# Antibody variants against a Pseudomonas CdiI immunity domain protein

The binder, an antibody Fv, covers a mostly helical surface of a CdiI immunity protein domain-containing protein from Pseudomonas. The heavy chain's CDR-H3 loop lies against the target's C-terminal helix, while other loops reach the neighbouring helices and turns.

Target sequence: MNTEFPELHDFFGAYFHQDWSAEHESAEQVLEAFLAESDVEILKAVQQELSILLGKKKNELELKEYLLKELSCYYSYWNTWEAGEVWLRHIASRLNFTIDSLC

Starting Fv: VH: EVQLVQSGAEVKKPGSSVKVSCKASGGSFRNSTFSWVRQAPGQGLEWMGAIIPIYDETNYAQKFQGRVTITADESTSTAYMELSSLRSEDTAVYYCARGYDYPWGIIYWGQGTLVTVSS VL: NFMLTQPHSVSESPGKTVTISCTRSSGSTRIKLVQWYQQRPGSAPTTVIYEAGYRASGVPDRFSGSIDSSSNSASLTISGLKTEDEADYYCQSADFSTDRGIFGGGTKLTVL

Binder residues carry H: (heavy) or L: (light) and are numbered sequentially along each chain; target residues have no prefix. All structures and binding effects here come from computational prediction, not from experiments. Each candidate is built on, and compared with, the best design so far, called the template.

## Candidate 1

The changes are H:Arg30 to Ser and H:Trp104 to Phe. The arginine has no lasting target contact, whereas the tryptophan rests against Val86, Arg89, His90 and Ser93 and hydrogen-bonds to the Arg89 backbone. Modelled with the target, this variant is seemingly a far weaker binder. It cannot be placed reliably, perhaps because phenylalanine offers less surface and no hydrogen-bond donor.

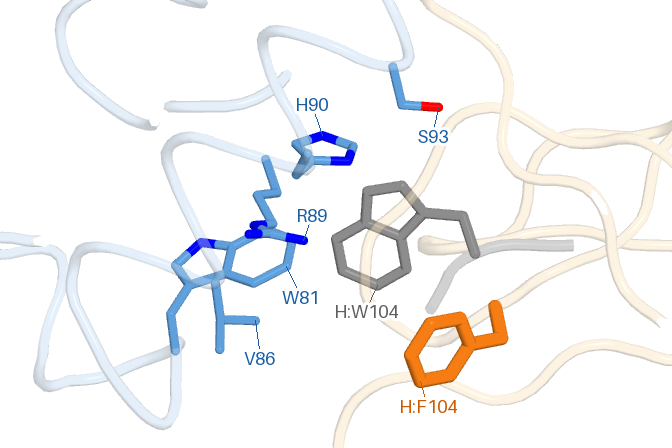
H:Trp104 to Phe, with the old side chain gray, the new one orange, and target residues including Val86, Arg89 and His90 blue. In every panel, a dashed line is a polar contact in that particular model; the text follows the consensus of the predictions, so the two can differ.

## Candidate 2

H:Tyr55 to Gln comes with L:Tyr50 to Ile. The first tyrosine touches Leu54, Gly55 and Arg89, with a backbone hydrogen bond to Lys57; the second, a framework residue, meets Phe97. The computed reading is a probable large loss in affinity. No dependable binding mode emerges, and either missing ring could be responsible.

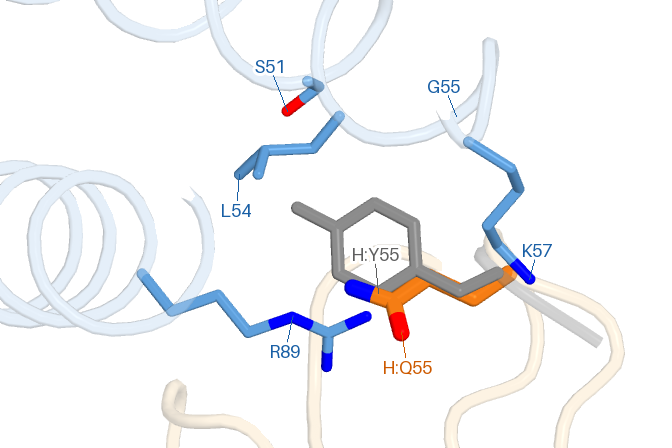
H:Tyr55 to Gln, overlaid on the template's pose near Leu54, Gly55 and Arg89.

## Candidate 3

This candidate pairs H:Asp101 to Ala with L:Thr29 to Leu. The aspartate touches Ala92 and hydrogen-bonds to Asn96 and the Ser93 backbone; the threonine bonds to Glu82. Modelling suggests that the binder loses affinity. Alanine sits against Arg89, Ala92 and Ser93, while leucine finds no steady partner. The lost side-chain hydrogen bonds are a likely cost.

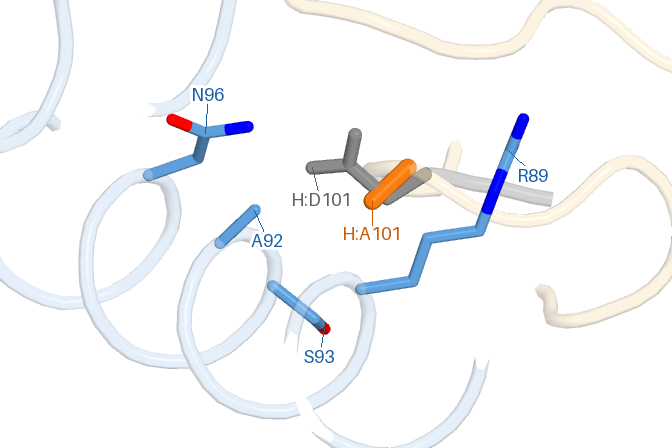
H:Asp101 to Ala beside Arg89, Ala92, Ser93 and Asn96.

## Candidate 4

H:Gly27 to Asp alters a residue that grazes Asp100, and H:Tyr55 to Asn replaces the ring beside Leu54, Gly55 and Arg89. In the model, the variant appears to bind far more weakly. Its position is uncertain; reduced nonpolar contact and repulsion from Asp100 are both possible causes.

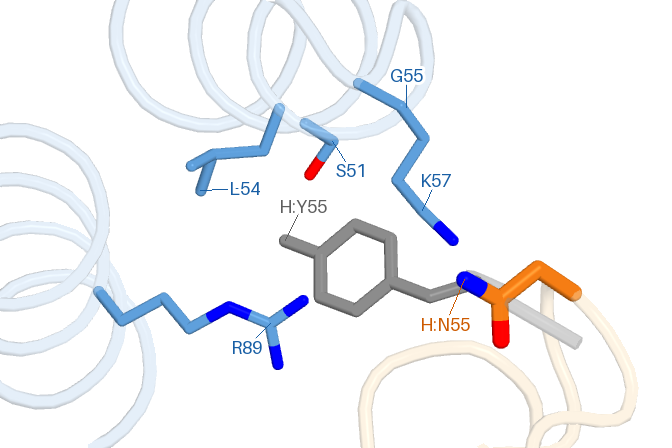
H:Tyr55 to Asn, overlaid on the template's pose near Leu54, Gly55 and Arg89.

## Candidate 5

H:Trp104 to Tyr changes the ring lying between Val86 and Ser93, and L:Tyr54 to Asn replaces a hydrogen-bond partner of Glu28, Glu32 and Arg94. Predicted affinity probably falls steeply. Neither new residue stays in contact with the target, which suggests that the smaller side chains cannot fill these sites.

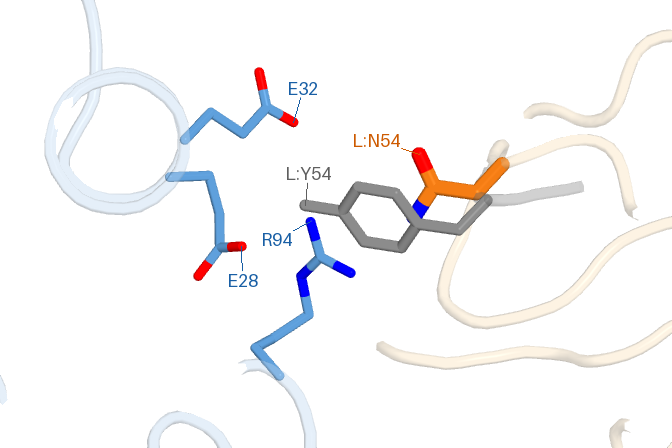
L:Tyr54 to Asn beside Glu28, Glu32 and Arg94.

## Candidate 6

H:Tyr55 to Gln, at the Leu54 patch, returns alongside L:Lys32 to Thr. The lysine touches Thr80 and bonds to its backbone. Modelling indicates that affinity drops. Glutamine touches Gly55 and bonds to the Ser51 backbone but leaves Leu54 and Arg89, a plausible cost; threonine only brushes Glu82. The milder result hints that L:Tyr50 to Ile added to the loss in candidate 2.

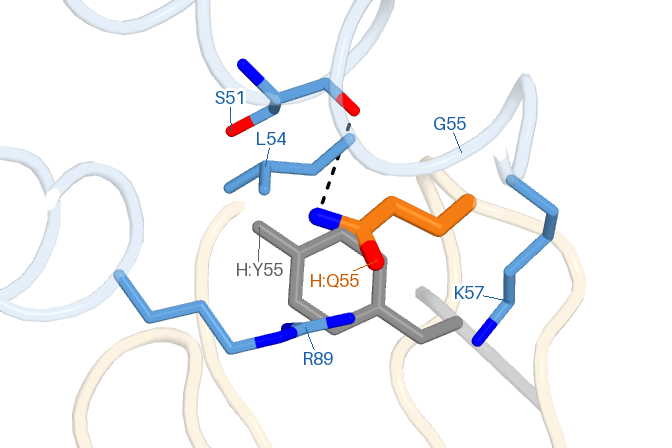
H:Tyr55 to Gln beside Ser51, Leu54, Gly55 and Arg89.

## Candidate 7

L:Lys32 to Thr again replaces the Thr80 partner, now with L:Asp99 to Asn at a position lacking steady contact. The modelled variant is seemingly a stronger binder and becomes the template. Threonine skims Thr80 and Glu82, and asparagine stays unengaged. Elsewhere, H:Asn31 meets Asn96 and H:Ile54 meets Ser51, but the changed residues' own contacts do not explain the gain.

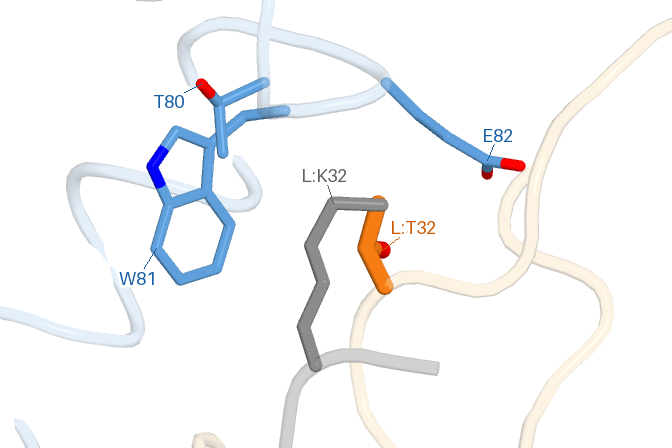
L:Lys32 to Thr beside Thr80, Trp81 and Glu82.

## Candidate 8

H:Asp101 to Glu lengthens a side chain bonded to Ser93 and Asn96, while L:Tyr54 to Glu replaces the ring against Glu28, Glu32 and Arg94. The prediction reads as a probable loss in affinity. H:Glu101 keeps the Asn96 bond but not those to Arg89 and Ser93. L:Glu54 forms a salt bridge with Arg94 yet sits near Glu32, where repulsion may offset it.

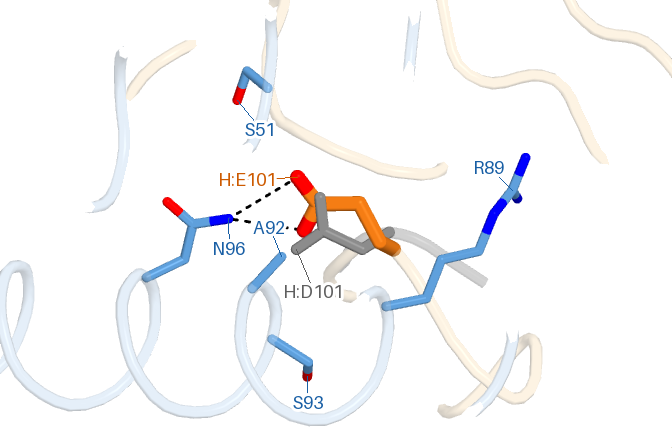
H:Asp101 to Glu beside Arg89, Ala92, Ser93 and Asn96.

## Candidate 9

The changes are H:Tyr100 to Asn and L:Tyr50 to Phe. In the template, H:Tyr100 lies along Ser93, Asn96 and Phe97 and bonds to Asp100, while L:Tyr50 bonds to Arg94. Modelling suggests that much of the affinity is lost. With no trustworthy complex, the missing heavy-chain ring and light-chain hydroxyl both remain suspects.

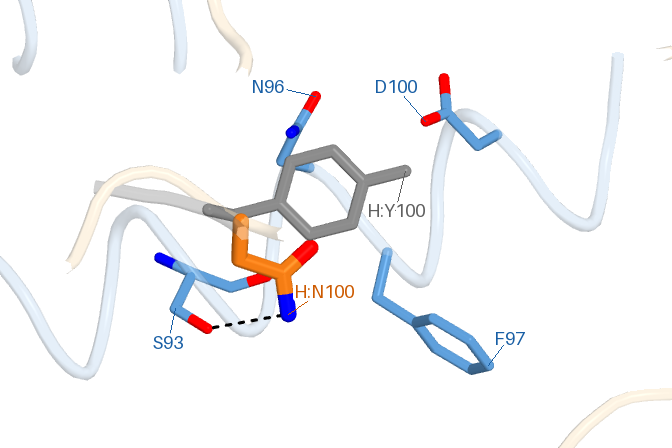
H:Tyr100 to Asn beside Ser93, Asn96, Phe97 and Asp100.

## Candidate 10

H:Glu57 to Gly is combined with H:Tyr100 to Glu. The original glutamate forms salt bridges with Lys57 and Arg89, and the tyrosine covers the patch around Phe97. As modelled, this variant seems a far weaker binder. It has no settled placement. Glycine cannot pair with charges, and an acid near Asp100 may be repelled.

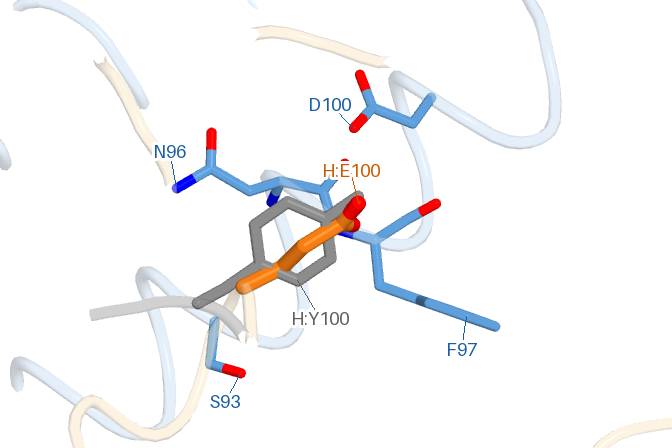
H:Tyr100 to Glu, overlaid on the template's pose near Asn96, Phe97 and Asp100.

## Candidate 11

H:Tyr55 to Phe accompanies H:Asp101 to Tyr. H:Tyr55 currently touches Ser51, Leu54 and Arg89; the aspartate contacts Arg89, Ala92, Ser93 and Asn96. The computed verdict is a probable gain in affinity, and both changes enter the template.

Phenylalanine keeps the ring's contacts and adds Gly55 and a backbone bond to Lys57, so the hydroxyl looks dispensable. H:Tyr101 gives up Ser93 and Asn96 but hydrogen-bonds to Gln47 and Ser51. Reaching this second helix may help, although neither change is tested alone.

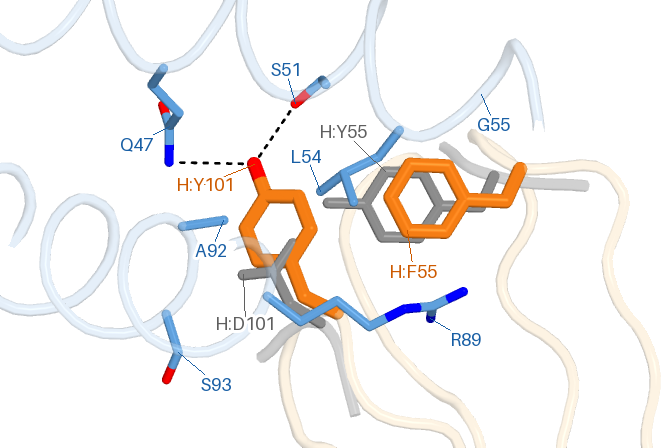
H:Tyr55 to Phe and H:Asp101 to Tyr beside Gln47, Ser51, Leu54 and Arg89.

## Candidate 12

H:Phe55 to Met replaces the ring over Ser51, Leu54, Gly55 and Arg89, and H:Glu57 to Asp shortens the acid bridging Lys57 and Arg89. Modelling points to a large loss of affinity. Methionine retains only Leu54 and Arg89, and aspartate pairs only with Arg89. Ring shape and side-chain reach probably matter even when hydrophobicity and charge are conserved.

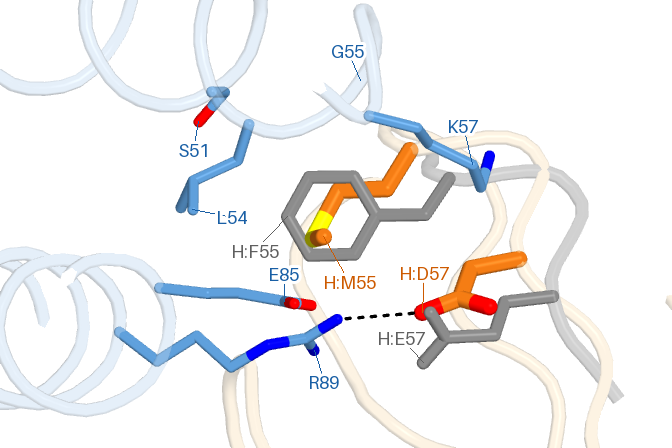
H:Phe55 to Met and H:Glu57 to Asp beside Leu54, Lys57 and Arg89.

## Candidate 13

H:Tyr102 to Phe comes with H:Gly105 to Leu. The tyrosine rests on Arg89 and His90 and hydrogen-bonds to the target backbone, including at Val86; the glycine has no regular contact. The modelled variant appears to bind more strongly and becomes the template. Phenylalanine lies against Val86, Arg89 and His90, while leucine just reaches Ser93. A nonpolar ring may suit this spot, or leucine may restrain the loop.

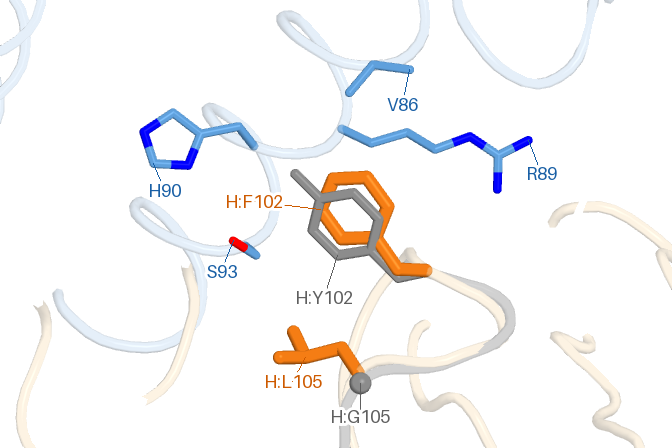
H:Tyr102 to Phe and H:Gly105 to Leu beside Val86, Arg89, His90 and Ser93.

## Candidate 14

H:Phe55 to His alters the ring on the Leu54 patch, and L:Tyr54 to Trp the one bonded to Glu28, Glu32 and Arg94. The likely result is a sharp fall in predicted affinity. Histidine touches only Leu54, and tryptophan lies against Glu32 and Arg94 without hydrogen bonds. Keeping both positions aromatic is apparently not enough.

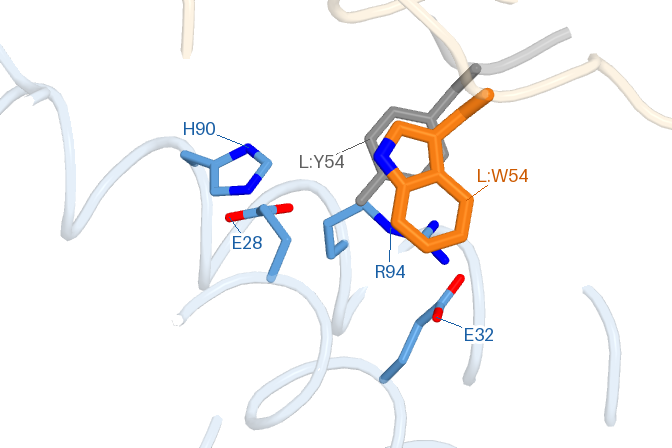
L:Tyr54 to Trp beside Glu28, Glu32, His90 and Arg94.

## Candidate 15

H:Phe102 to Tyr puts a hydroxyl back on the ring facing Val86, Arg89 and His90, while L:Ser97 to Gly alters a residue without steady contact. Modelling suggests that the binder loses affinity. Tyrosine regains its hydrogen bonds, and glycine remains unengaged. Those bonds may not repay the cost of removing water from the hydroxyl, or glycine may loosen CDR-L3.

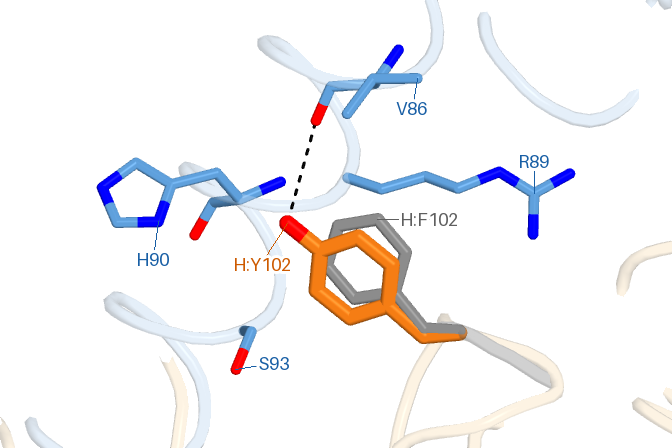
H:Phe102 to Tyr beside Val86, Arg89, His90 and Ser93.

## What the predictions favor

Candidate 13 is the best design, predicted to bind far better than the starting Fv. It carries H:Tyr55 to Phe, H:Asp101 to Tyr, H:Tyr102 to Phe, H:Gly105 to Leu, L:Lys32 to Thr and L:Asp99 to Asn.

Final Fv: VH: EVQLVQSGAEVKKPGSSVKVSCKASGGSFRNSTFSWVRQAPGQGLEWMGAIIPIFDETNYAQKFQGRVTITADESTSTAYMELSSLRSEDTAVYYCARGYYFPWLIIYWGQGTLVTVSS VL: NFMLTQPHSVSESPGKTVTISCTRSSGSTRITLVQWYQQRPGSAPTTVIYEAGYRASGVPDRFSGSIDSSSNSASLTISGLKTEDEADYYCQSADFSTNRGIFGGGTKLTVL

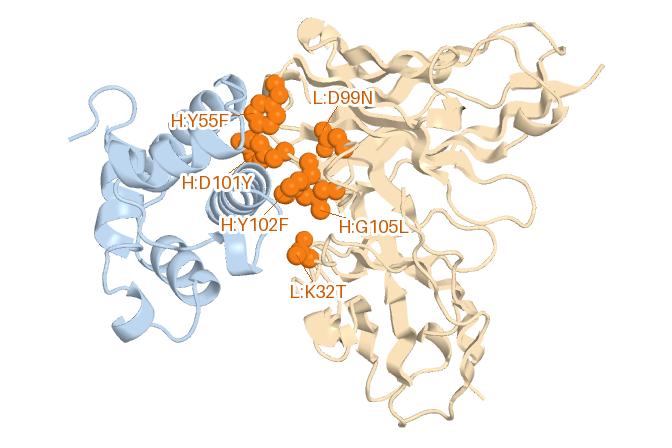
The final complex, with the target pale blue, the binder pale orange and the changed side chains as orange spheres.

Because changes come in pairs, preferences at single positions are inferences. The predictions favor aromatic rings along the C-terminal helix: H:Phe102 on Val86, Arg89 and His90, and H:Tyr100 and L:Tyr50 on Phe97. Beside it, H:Phe55 supplies a flat, nonpolar ring for the Leu54 patch. H:Trp104 is safest retained, although it is not among the final design's main contacts.

At polar sites, the models favor side chains with enough reach to engage several partners: H:Tyr101 for Gln47 and Ser51, L:Tyr54 for Glu28, Glu32 and Arg94, and H:Glu57 for Lys57 and Arg89. They disfavor replacing interface rings with small polar or flexible side chains, shortening H:Glu57, removing the L:Tyr54 hydroxyl, and placing acids beside the target's Glu32 or Asp100.